Designing an antibody Fv against a VRR-NUC domain-containing protein

The target, a VRR-NUC domain-containing protein from unclassified Caudoviricetes: MTPEGKVKKFIDKYMAEHFPEAWKYNPPGGAFGKAGVPDKFFLYKGVLIAIEAKAEDGKPTKLQLRNLQQLKEQGAIAAIVKGENLERMDQIRKAVKELLVKRGVETW

The starting Fv, with heavy (H:) and light (L:) chains each numbered sequentially: VH: QVQLQQSGPELVKPGVSVKISCKASGYTFTEYMMYWVKQRPGQGLEWIGWIRTRYGRTKYNEKFKGKATLTADTSSSTASMQLSSLTSEDSAVYFCARFDYFALEYWGQGTSVTVSS VL: DIVLTQSPASLAVSLGQRATISCRASESVDDVLESYMNWYQQKPGQPPKLLIYRTSYLDSGIPARFSGSGSRTDFTLTINPVEADDVATYYCQQSDSSPRTFGSGTKLEIK

In silico complex, binder last:
């Protein structure tokens, strides 16, 4: 398993633990979709979560950053997760809770 | 009202182990990870590791693997660090600190460990 | 490891003047979405106290005369105006990468 693949599995485990009801979509790479889209999407109670996974020493491309920024501008929780960064996943979870509370949706 | 109360100073001989406790109050202990930080006199701060208090998952600075062991007891809201095989290099003040998603917002008062030959 | 080099190592500033403390990271510690640079104040015999998180956000209860700026590898803590209570050592800290690291420290004194 590649270093980035390990990070993707780490994200899946975290999201399955904390957001088991979330709708999940992993866009195909390469020629099958929009270039530079995030590796993982989760939809939880109307909140779109978009995550770009990177190995510890990896960098997102300019196109990946543009897509993440556009998603954030449209109200998604967009994030880059480098390595098995548990603090970053906790930040994402907190951001989801804050947005749900703002919208009057019951949370944990 | 968030408070991290650390155990008292330790004066010990080389080769023994010591356990430092950090009792949390004023918040839900299992919702935050706890960092541990070392500070030797006249020197800066070194990250030892963190513990995710809910499940006991840990991450260590490689420099402290085998030296420090982090644990958490959710029933008493207490995080602990054991330092093993003490040498003079381990003489320092050790802090616990709650990680608030971006930064270390709340710190314990520090525990002085002195290893005398 | 991301090394955080602070400059100067010590700084003497007159009351009422501006103090500027720099923190340079050996690798980028932010991205366009998030910032992972924090600043702490430490007085002798006390634990560090959070001043600034995420480069420029003032922690609750910290006076507005403290401010932070920067991006990528170059970050600055500014104290303006300096008051007597600001005599302390100041540390930058990054939580972008493992291991989490602190800067070398800058000691502020009053002239």
């Amino acid at each position: 398993m590649t270093p980035e693949g390990k990070v993707k599995k780490f994200i899946d485990k975290y999201m399955a633990e904390h957001f088991p009801e979330a709708w999940k979509y992993n866009p195909p790479g390469g020629a099958f979709g929009k270039a530079g889209v995030p590796d993982k999407f989760f939809l939880y109670k109307g909140v779109l979560i978009a995550i770009e996974a990177k190995a510890e020493d990896g960098k997102p491309t300019k196109l990946q950053l543009r897509n993440l920024q556009q998603l954030k501008e449209q109200g998604a929780i967009a994030a880059i997760v480098k390595g098995e960064n548990l603090e970053r996943m906790d930040q994402i979870r907190k951001a989801v809770k804050e947005l749900l509370v703002k919208r009057g949706v019951e949370t944990w | 009202q968030v408070q991290l109360q650390q155990s008292g100073p330790e004066l010990v001989k080389p080769g023994v182990s010591v356990k430092i406790s950090c009792k949390a109050s004023g918040y839900t202990f299992t919702e935050y990870m706890m960092y541990w930080v070392k500070q030797r006199p006249g020197q800066g701060l070194e990250w030892i590791g963190w513990i995710r208090t809910r499940y006991g998952r840990t991450k260590y600075n490689e420099k402290f693997k085998g030296k420090a062991t982090l644990t958490a007891d959710t029933s008493s809201s207490t995080a602990s660090m054991q330092l093993s095989s003490l040498t003079s290099e381990d003489s320092a003040v050790y802090f616990c600190a709650r990680f608030d998603y971006f930064a270390l917002e709340y710190w314990g008062q520090g525990t002085s460990v002195t290893v005398s030959s | 490891d991301i090394v955080l080099t602070q400059s100067p190592a010590s700084l003497a500033v007159s009351l009422g003047q501006r103090a500027t403390i720099s923190c340079r990271a050996s690798e980028s510690v932010d991205d366009v979405l998030e910032s992972y640079m924090n600043w702490y104040q430490q007085k002798p015999g006390q634990p560090p106290k959070l001043l600034i998180y995420r480069t420029s956000y003032l922690d609750s209860g910290i006076p507005a005369r403290f401010s932070g700026s920067g991006s990528r590898t170059d970050f600055t803590l500014t104290i303006n105006p300096v008051e007597a209570d600001d005599v302390a050592t100041y540390y930058c800290q990054q939580s972008d990468s493992s291991p989490r690291t602190f800067g070398s420290g800058t000691k502020l004194e009053i002239k």

Nothing here is measured by experiment; all structures and binding effects are computational predictions.

1. L:S95T is predicted to make the starting Fv a stronger binder. L:Ser95, in CDR-L3, has no consistent contact with the target, whereas threonine grazes target Asn85 and Arg88 (target residues carry no prefix). The added methyl group may fill a little space or steady the loop, though such faint contact explains little. This mutant becomes the current lead.

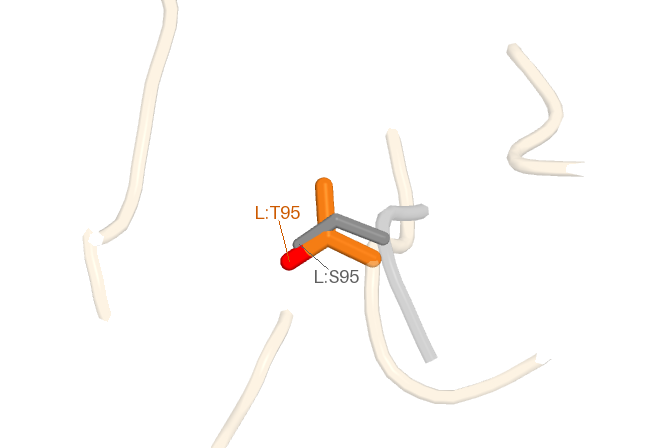
L:S95T, with no target residue near enough to draw; close-ups show the old side chain in gray, the new one in orange and target residues in blue. Each close-up shows one of several predicted models, with close polar atoms joined by dashes; the discussion ignores those that don't recur across predictions.

2. Modeling suggests that, upon H:Y101G, the binder roughly retains its affinity. H:Tyr101, in CDR-H3, lies against helical Asp90 and Lys94, and its backbone hydrogen-bonds to Gln91. Glycine keeps only that bond. Some light-chain contacts also go, while heavy-chain links to Glu17, His18 and Arg93 appear and may compensate. The ring seems dispensable, but the current lead stays.

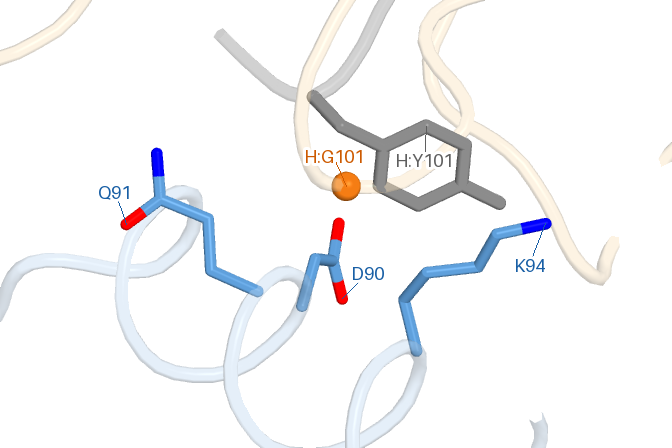
H:Y101G beside target Asp90, Gln91 and Lys94.

3. Following H:Y101P + L:Y36F + L:S98D, the complex is predicted to be less stable. Proline touches Asp90, Gln91 and Lys94 but loses the backbone bond to Gln91. In CDR-L1, L:Phe36 rests against Arg88 and Gln91 without tyrosine's hydrogen bond to Arg88, and in CDR-L3, L:Asp98 loses serine's backbone bond to Glu56. The Fv shifts, pulling H:Trp50 off Leu86 and Glu87. No single replacement can be blamed, and none is carried forward here.

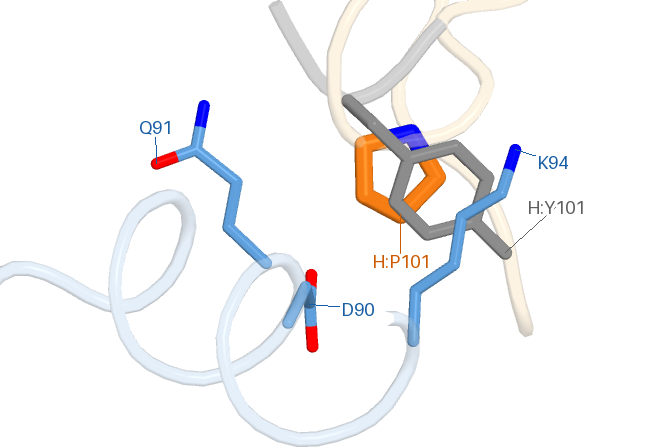
H:Y101P with target Asp90, Gln91 and Lys94.

4. H:W50K leaves the Fv an about equally good binder in the model. H:Trp50, in CDR-H2, covers Leu86 and Glu87 and hydrogen-bonds to the latter. Lysine gives up Leu86 but forms a salt bridge with Glu87, and the Fv settles into a different position. Charge pairing plausibly makes up for the lost aromatic surface. The current lead keeps tryptophan.

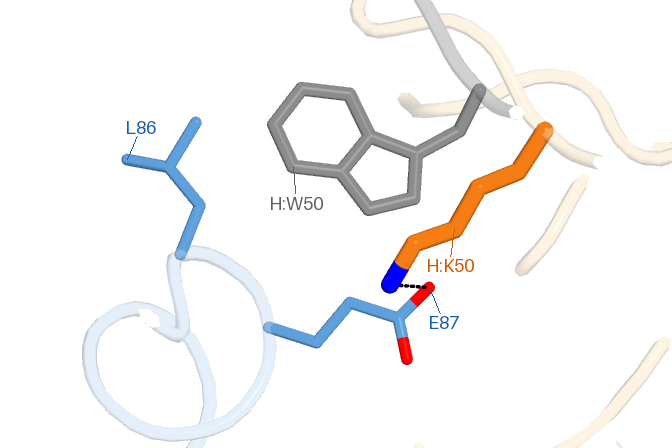
H:W50K next to target Leu86 and Glu87.

5. Upon H:Y101K, modeling suggests a large loss of affinity. No reliable binding arrangement emerges, so the new contacts are unknown. Since glycine is tolerated here, losing tyrosine's ring is unlikely to be the whole cause. A long, positive side chain may be unwelcome beside Lys94, even with Asp90 nearby. The mutant is dropped.

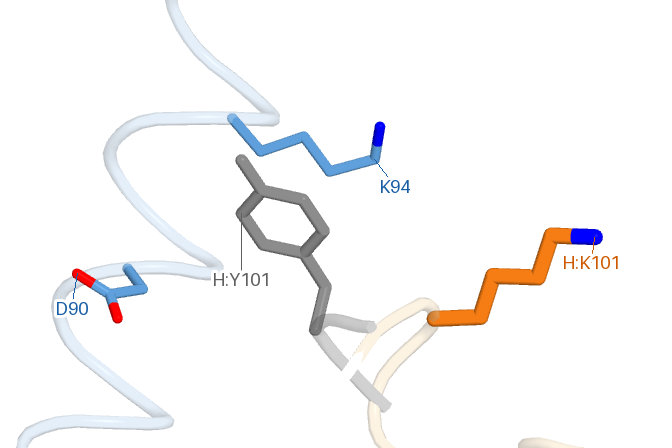
H:Y101K overlaid on the earlier design's pose, with target Asp90 and Lys94.

6. Following H:Y101H, the modeled complex is less stable. Histidine preserves the backbone bond to Gln91 and the contact with Lys94, but no longer reaches Asp90, and CDR-L1 loses contacts with Leu65 and Leu68 while gaining others. A polar ring may suit this spot less than either tyrosine or no side chain at all. The current lead is unchanged.

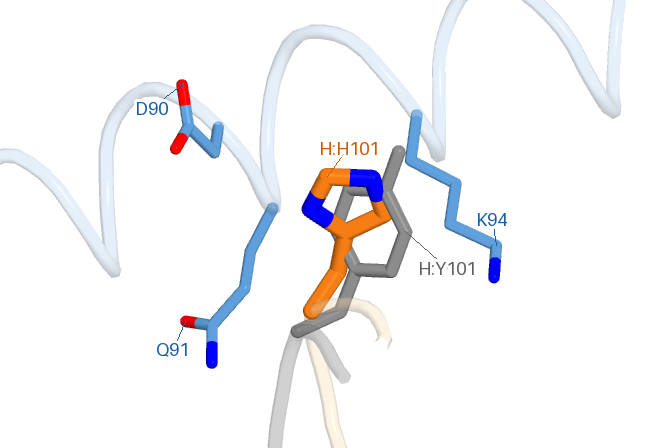
H:Y101H alongside target Asp90, Gln91 and Lys94.

7. H:R52Y yields a weaker predicted binder. H:Arg52, in CDR-H2, lies along Leu86 and forms a salt bridge with Asp90. Tyrosine touches both residues but cannot pair charges, and the distant bridge from L:Glu27 to Lys59 also disappears. Shape alone seems a poor substitute for the positive charge, so arginine stays.

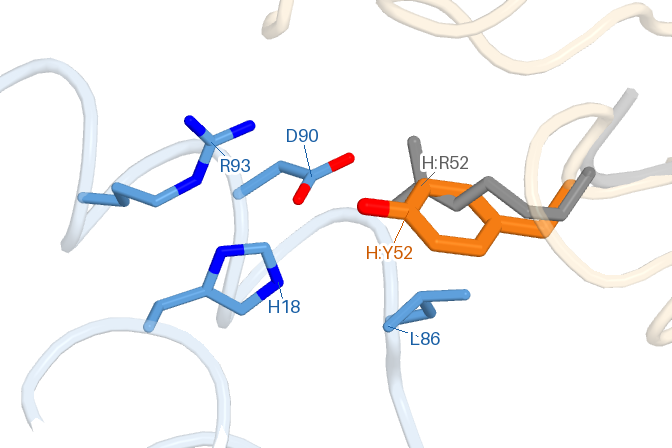
H:R52Y among target His18, Leu86, Asp90 and Arg93.

8. Modeling suggests that, upon H:W50D + L:L33T + L:D96G, the binder loses much of its affinity. The mutant cannot be placed on the target with confidence. Aspartate would put a negative charge near Glu87. Threonine shortens L:Leu33, which in CDR-L1 contacts Leu68, Lys72 and the strand from Ala78 to Ile80. Glycine removes the salt bridge between L:Asp96, in CDR-L3, and Lys82. Any of these could be responsible, and all are discarded.

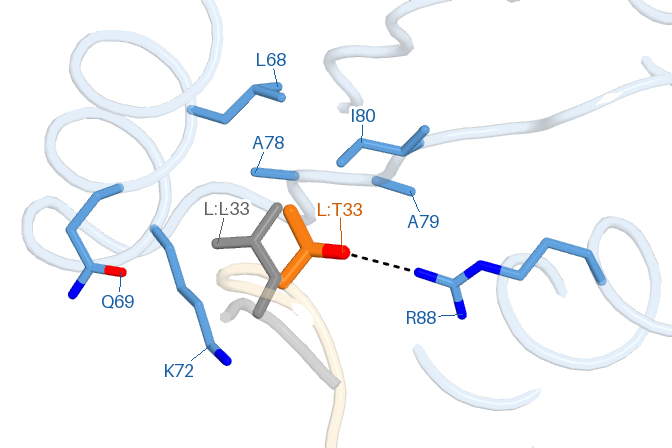
L:L33T with target Leu68, Lys72, Ala78, Ala79, Ile80 and their neighbors.

9. Following H:Y55F + H:F99G + L:S98Y, the complex is expected to be far less stable. Its geometry is too uncertain to read contacts from. The replacements remove the hydroxyl with which H:Tyr55, in CDR-H2, can bond to Glu17, strip the CDR-H3 ring of H:Phe99 from Glu87, and add bulk near Glu56. Their effects cannot be separated, and the current lead stands.

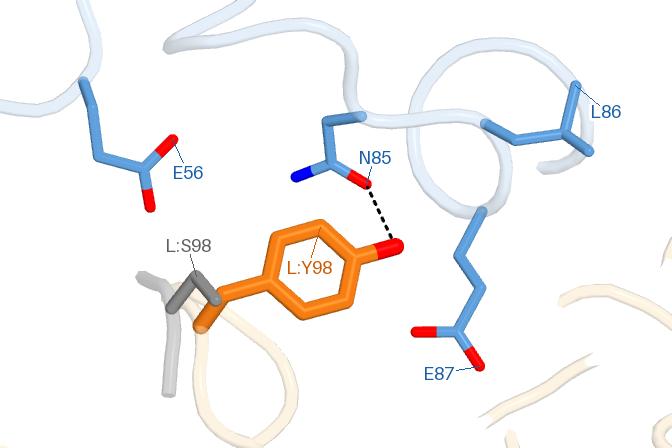
L:S98Y near target Glu56, Asn85, Leu86 and Glu87.

10. L:D31W leaves the Fv a much weaker binder by prediction. In the current lead, L:Asp31 of CDR-L1 sits against Ile80, and in several mutants it pairs with Arg88. Tryptophan might seem a good partner for isoleucine, yet no dependable complex is found. Its bulk, or the loss of negative charge near Arg88, may be the reason. Aspartate is retained.

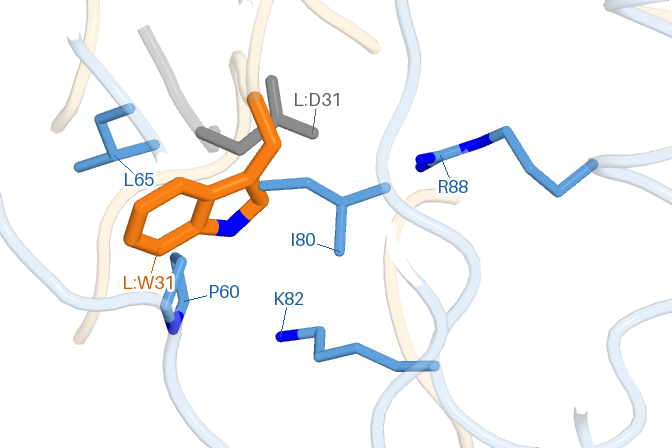
L:D31W surrounded by target Pro60, Leu65, Ile80, Lys82 and Arg88.

11. Upon H:R52M, the binder's modeled affinity falls sharply. Methionine could in principle lie along Leu86 as arginine does, but it offers Asp90 no charge, and the model finds no convincing fit. Together with the tyrosine mutant, this suggests that the position needs arginine's charged, hydrogen-bonding tip. The replacement is set aside.

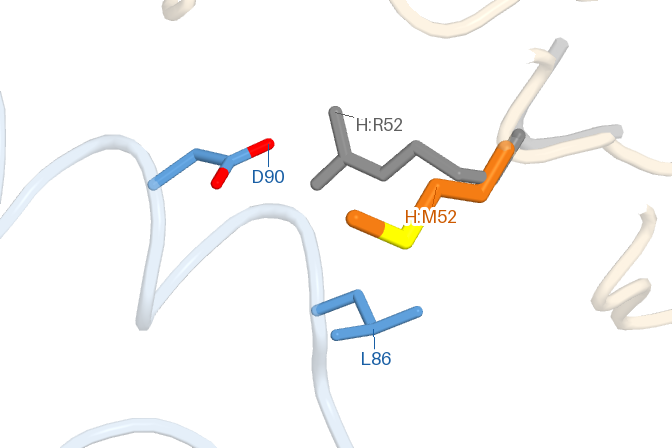
H:R52M beside target Leu86 and Asp90.

12. Following L:S98K, the predicted complex is much less stable. L:Ser98 makes a backbone hydrogen bond with Glu56, and lysine might be expected to add a salt bridge. Instead, the placement of the Fv becomes unreliable. The contacts do not explain why, though this part of CDR-L3 may need a small residue. Serine remains.

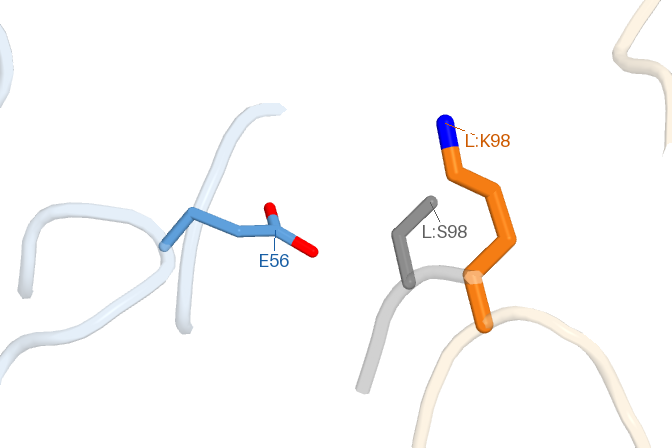
L:S98K near target Glu56.

13. L:Y36L makes the Fv a weaker binder in the model. L:Tyr36 both lies against Arg88 and hydrogen-bonds to it, while leucine only brushes it. L:Asp31 picks up contacts with Arg88, but CDR-L1 loses its hold on Leu65 and Leu68. A branched side chain probably covers the arginine less well than a flat ring does. The current lead is kept.

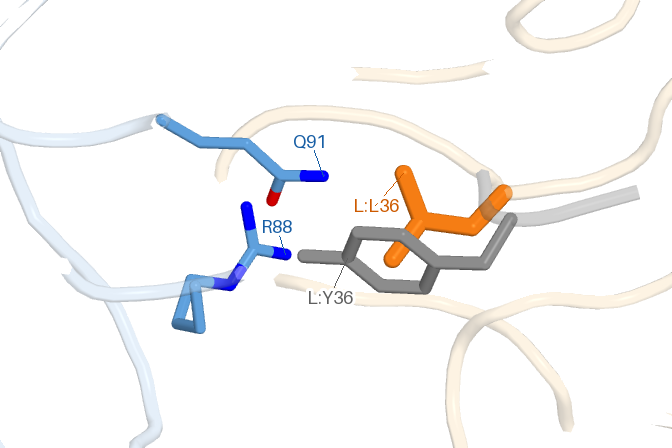
L:Y36L with target Arg88 and Gln91.

14. Modeling suggests that, upon L:Y36F, the binder gains affinity. Phenylalanine stays against Arg88 and gives up only the hydrogen bond. Set beside the leucine mutant, this implies that the ring matters and the hydroxyl does not pay its way, perhaps because burying it is costly. It also points to the other replacements, or the combination, as the trouble in mutant 3. This mutant becomes the current lead.

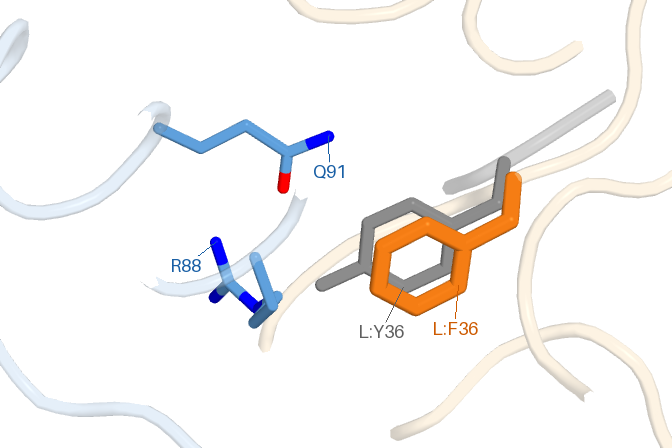
L:Y36F with target Arg88 and Gln91.

15. Following L:D96L, the complex is computed to be far less stable. The salt bridge from L:Asp96 to Lys82 is lost, leaving leucine with just a backbone hydrogen bond to Asn85. A hydrophobic side chain appears ill suited to a surface bearing Lys82 and Arg88. The current lead keeps its aspartate.

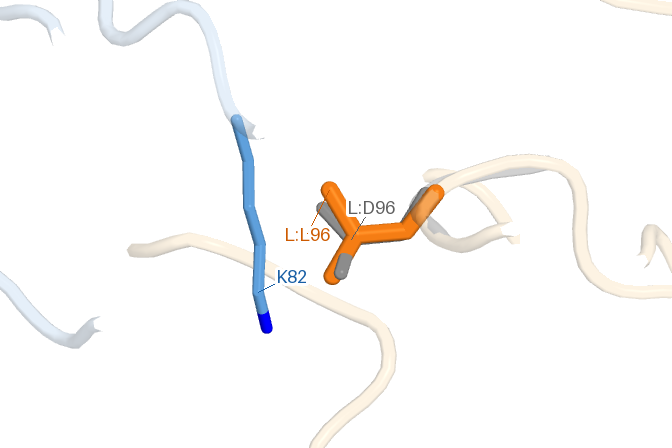
L:D96L next to target Lys82.

16. L:D30T results in a weaker predicted binder. Neither aspartate nor threonine makes a lasting target contact from this CDR-L1 position, so the effect is presumably indirect. The neighbors rearrange: L:Asp31 trades Ile80 for Arg88, and L:Val32 takes over Leu68 from L:Leu33. H:Tyr101 also loses its packing against Gln91. The aspartate may help shape the loop, and it stays.

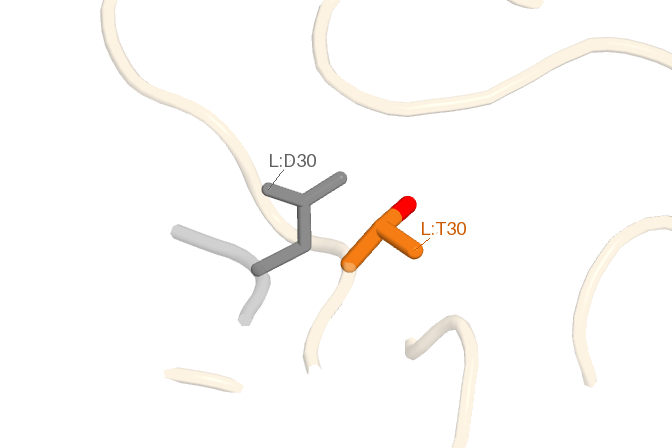
L:D30T, with no target residue close enough to be shown.

17. Upon H:M33I + H:Y101G + L:E34G, modeling suggests that the binder gains affinity. In CDR-H1, isoleucine contacts Leu86 and Glu87 as methionine does. H:Gly101 only skims Asp90, Gln91 and Lys94, and in CDR-L1, L:Gly34 abandons glutamate's contact with Arg88. The Fv repositions, gaining contacts from H:Glu31 to Arg93, H:Arg52 to His18 and H:Arg54 to Glu17, while L:Leu33 leaves Leu68 and Lys72. Removing two side chains may allow a better overall fit, but no one replacement earns the credit; H:Y101G alone is neutral in an earlier lead. All three enter the current lead.

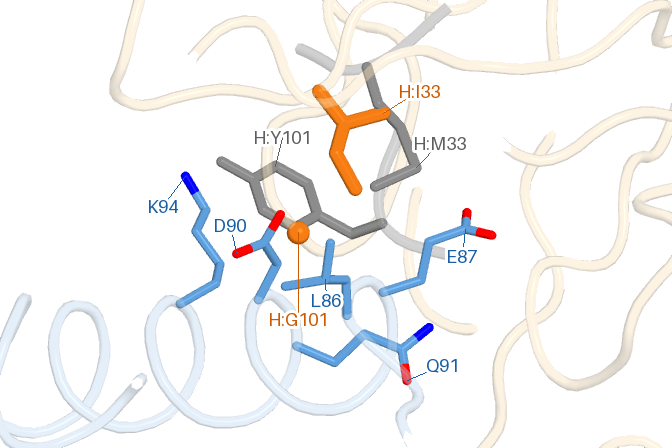
H:Y101G + H:M33I with target Leu86, Glu87, Asp90, Gln91 and Lys94.

18. Following H:D100P, the modeled complex is about equally stable. H:Asp100, in CDR-H3, forms a salt bridge with Lys94, whereas proline makes only glancing contact with Asp90 and Lys94. H:Gly101 regains a backbone bond to Gln91, and L:Val32 slips off Ala79. The new bond or a stiffer loop may offset the lost bridge. The current lead is unchanged.

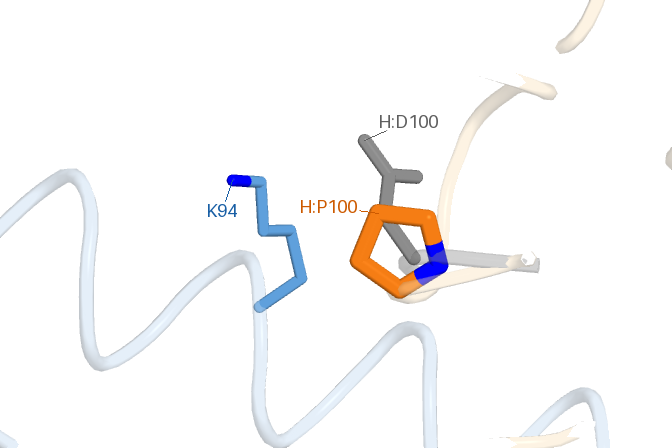
H:D100P beside target Lys94.

The best design overall is mutant 17, which carries H:M33I + H:Y101G + L:E34G + L:Y36F + L:S95T. It is predicted to bind far better than the starting Fv, with a confidently modeled interface.

Its sequence: VH: QVQLQQSGPELVKPGVSVKISCKASGYTFTEYIMYWVKQRPGQGLEWIGWIRTRYGRTKYNEKFKGKATLTADTSSSTASMQLSSLTSEDSAVYFCARFDGFALEYWGQGTSVTVSS VL: DIVLTQSPASLAVSLGQRATISCRASESVDDVLGSFMNWYQQKPGQPPKLLIYRTSYLDSGIPARFSGSGSRTDFTLTINPVEADDVATYYCQQTDSSPRTFGSGTKLEIK

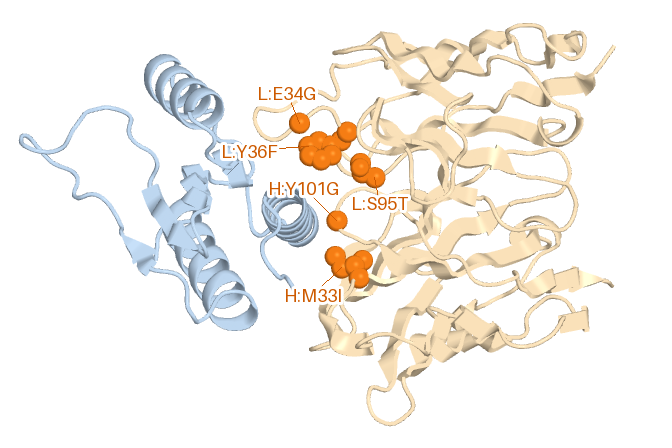
The whole final complex, with the target in pale blue, the binder in pale orange and side chains that differ from the start as orange spheres.

The predictions favor a binder that grips the helix from Leu86 to Glu98 with both chains. Leu86 and Glu87 take nonpolar cover from H:Ile33, H:Trp50 and H:Phe99, with polar partners for the glutamate in H:Tyr35, H:Trp50 and L:Arg100; lysine can stand in at H:50. Arginine is favored at H:52, where it ends up against Leu86 and bonded to His18, while H:Arg54 and H:Tyr55 engage Glu17. Arg88 calls for acidic partners, supplied in the final model by L:Asp31 and L:Asp96. Phenylalanine is preferred at L:36, finally resting against Gln91, and threonine at L:95, whose backbone bonds to that same residue. L:Val32 and L:Leu33 cover the hydrophobic area around Leu68, Ala79, Ile80 and Ile92, and H:Phe102 lies along the helix toward Glu98, which L:Tyr53 and L:Arg54 engage.

The predictions argue against uncharged replacements at H:52, hydrophobic ones at L:31 or L:96, lysine or histidine at H:101, lysine at L:98, leucine at L:36 and threonine at L:30. They leave room for glycine at H:101 and proline at H:100, so not every side chain that touches this target appears to be needed.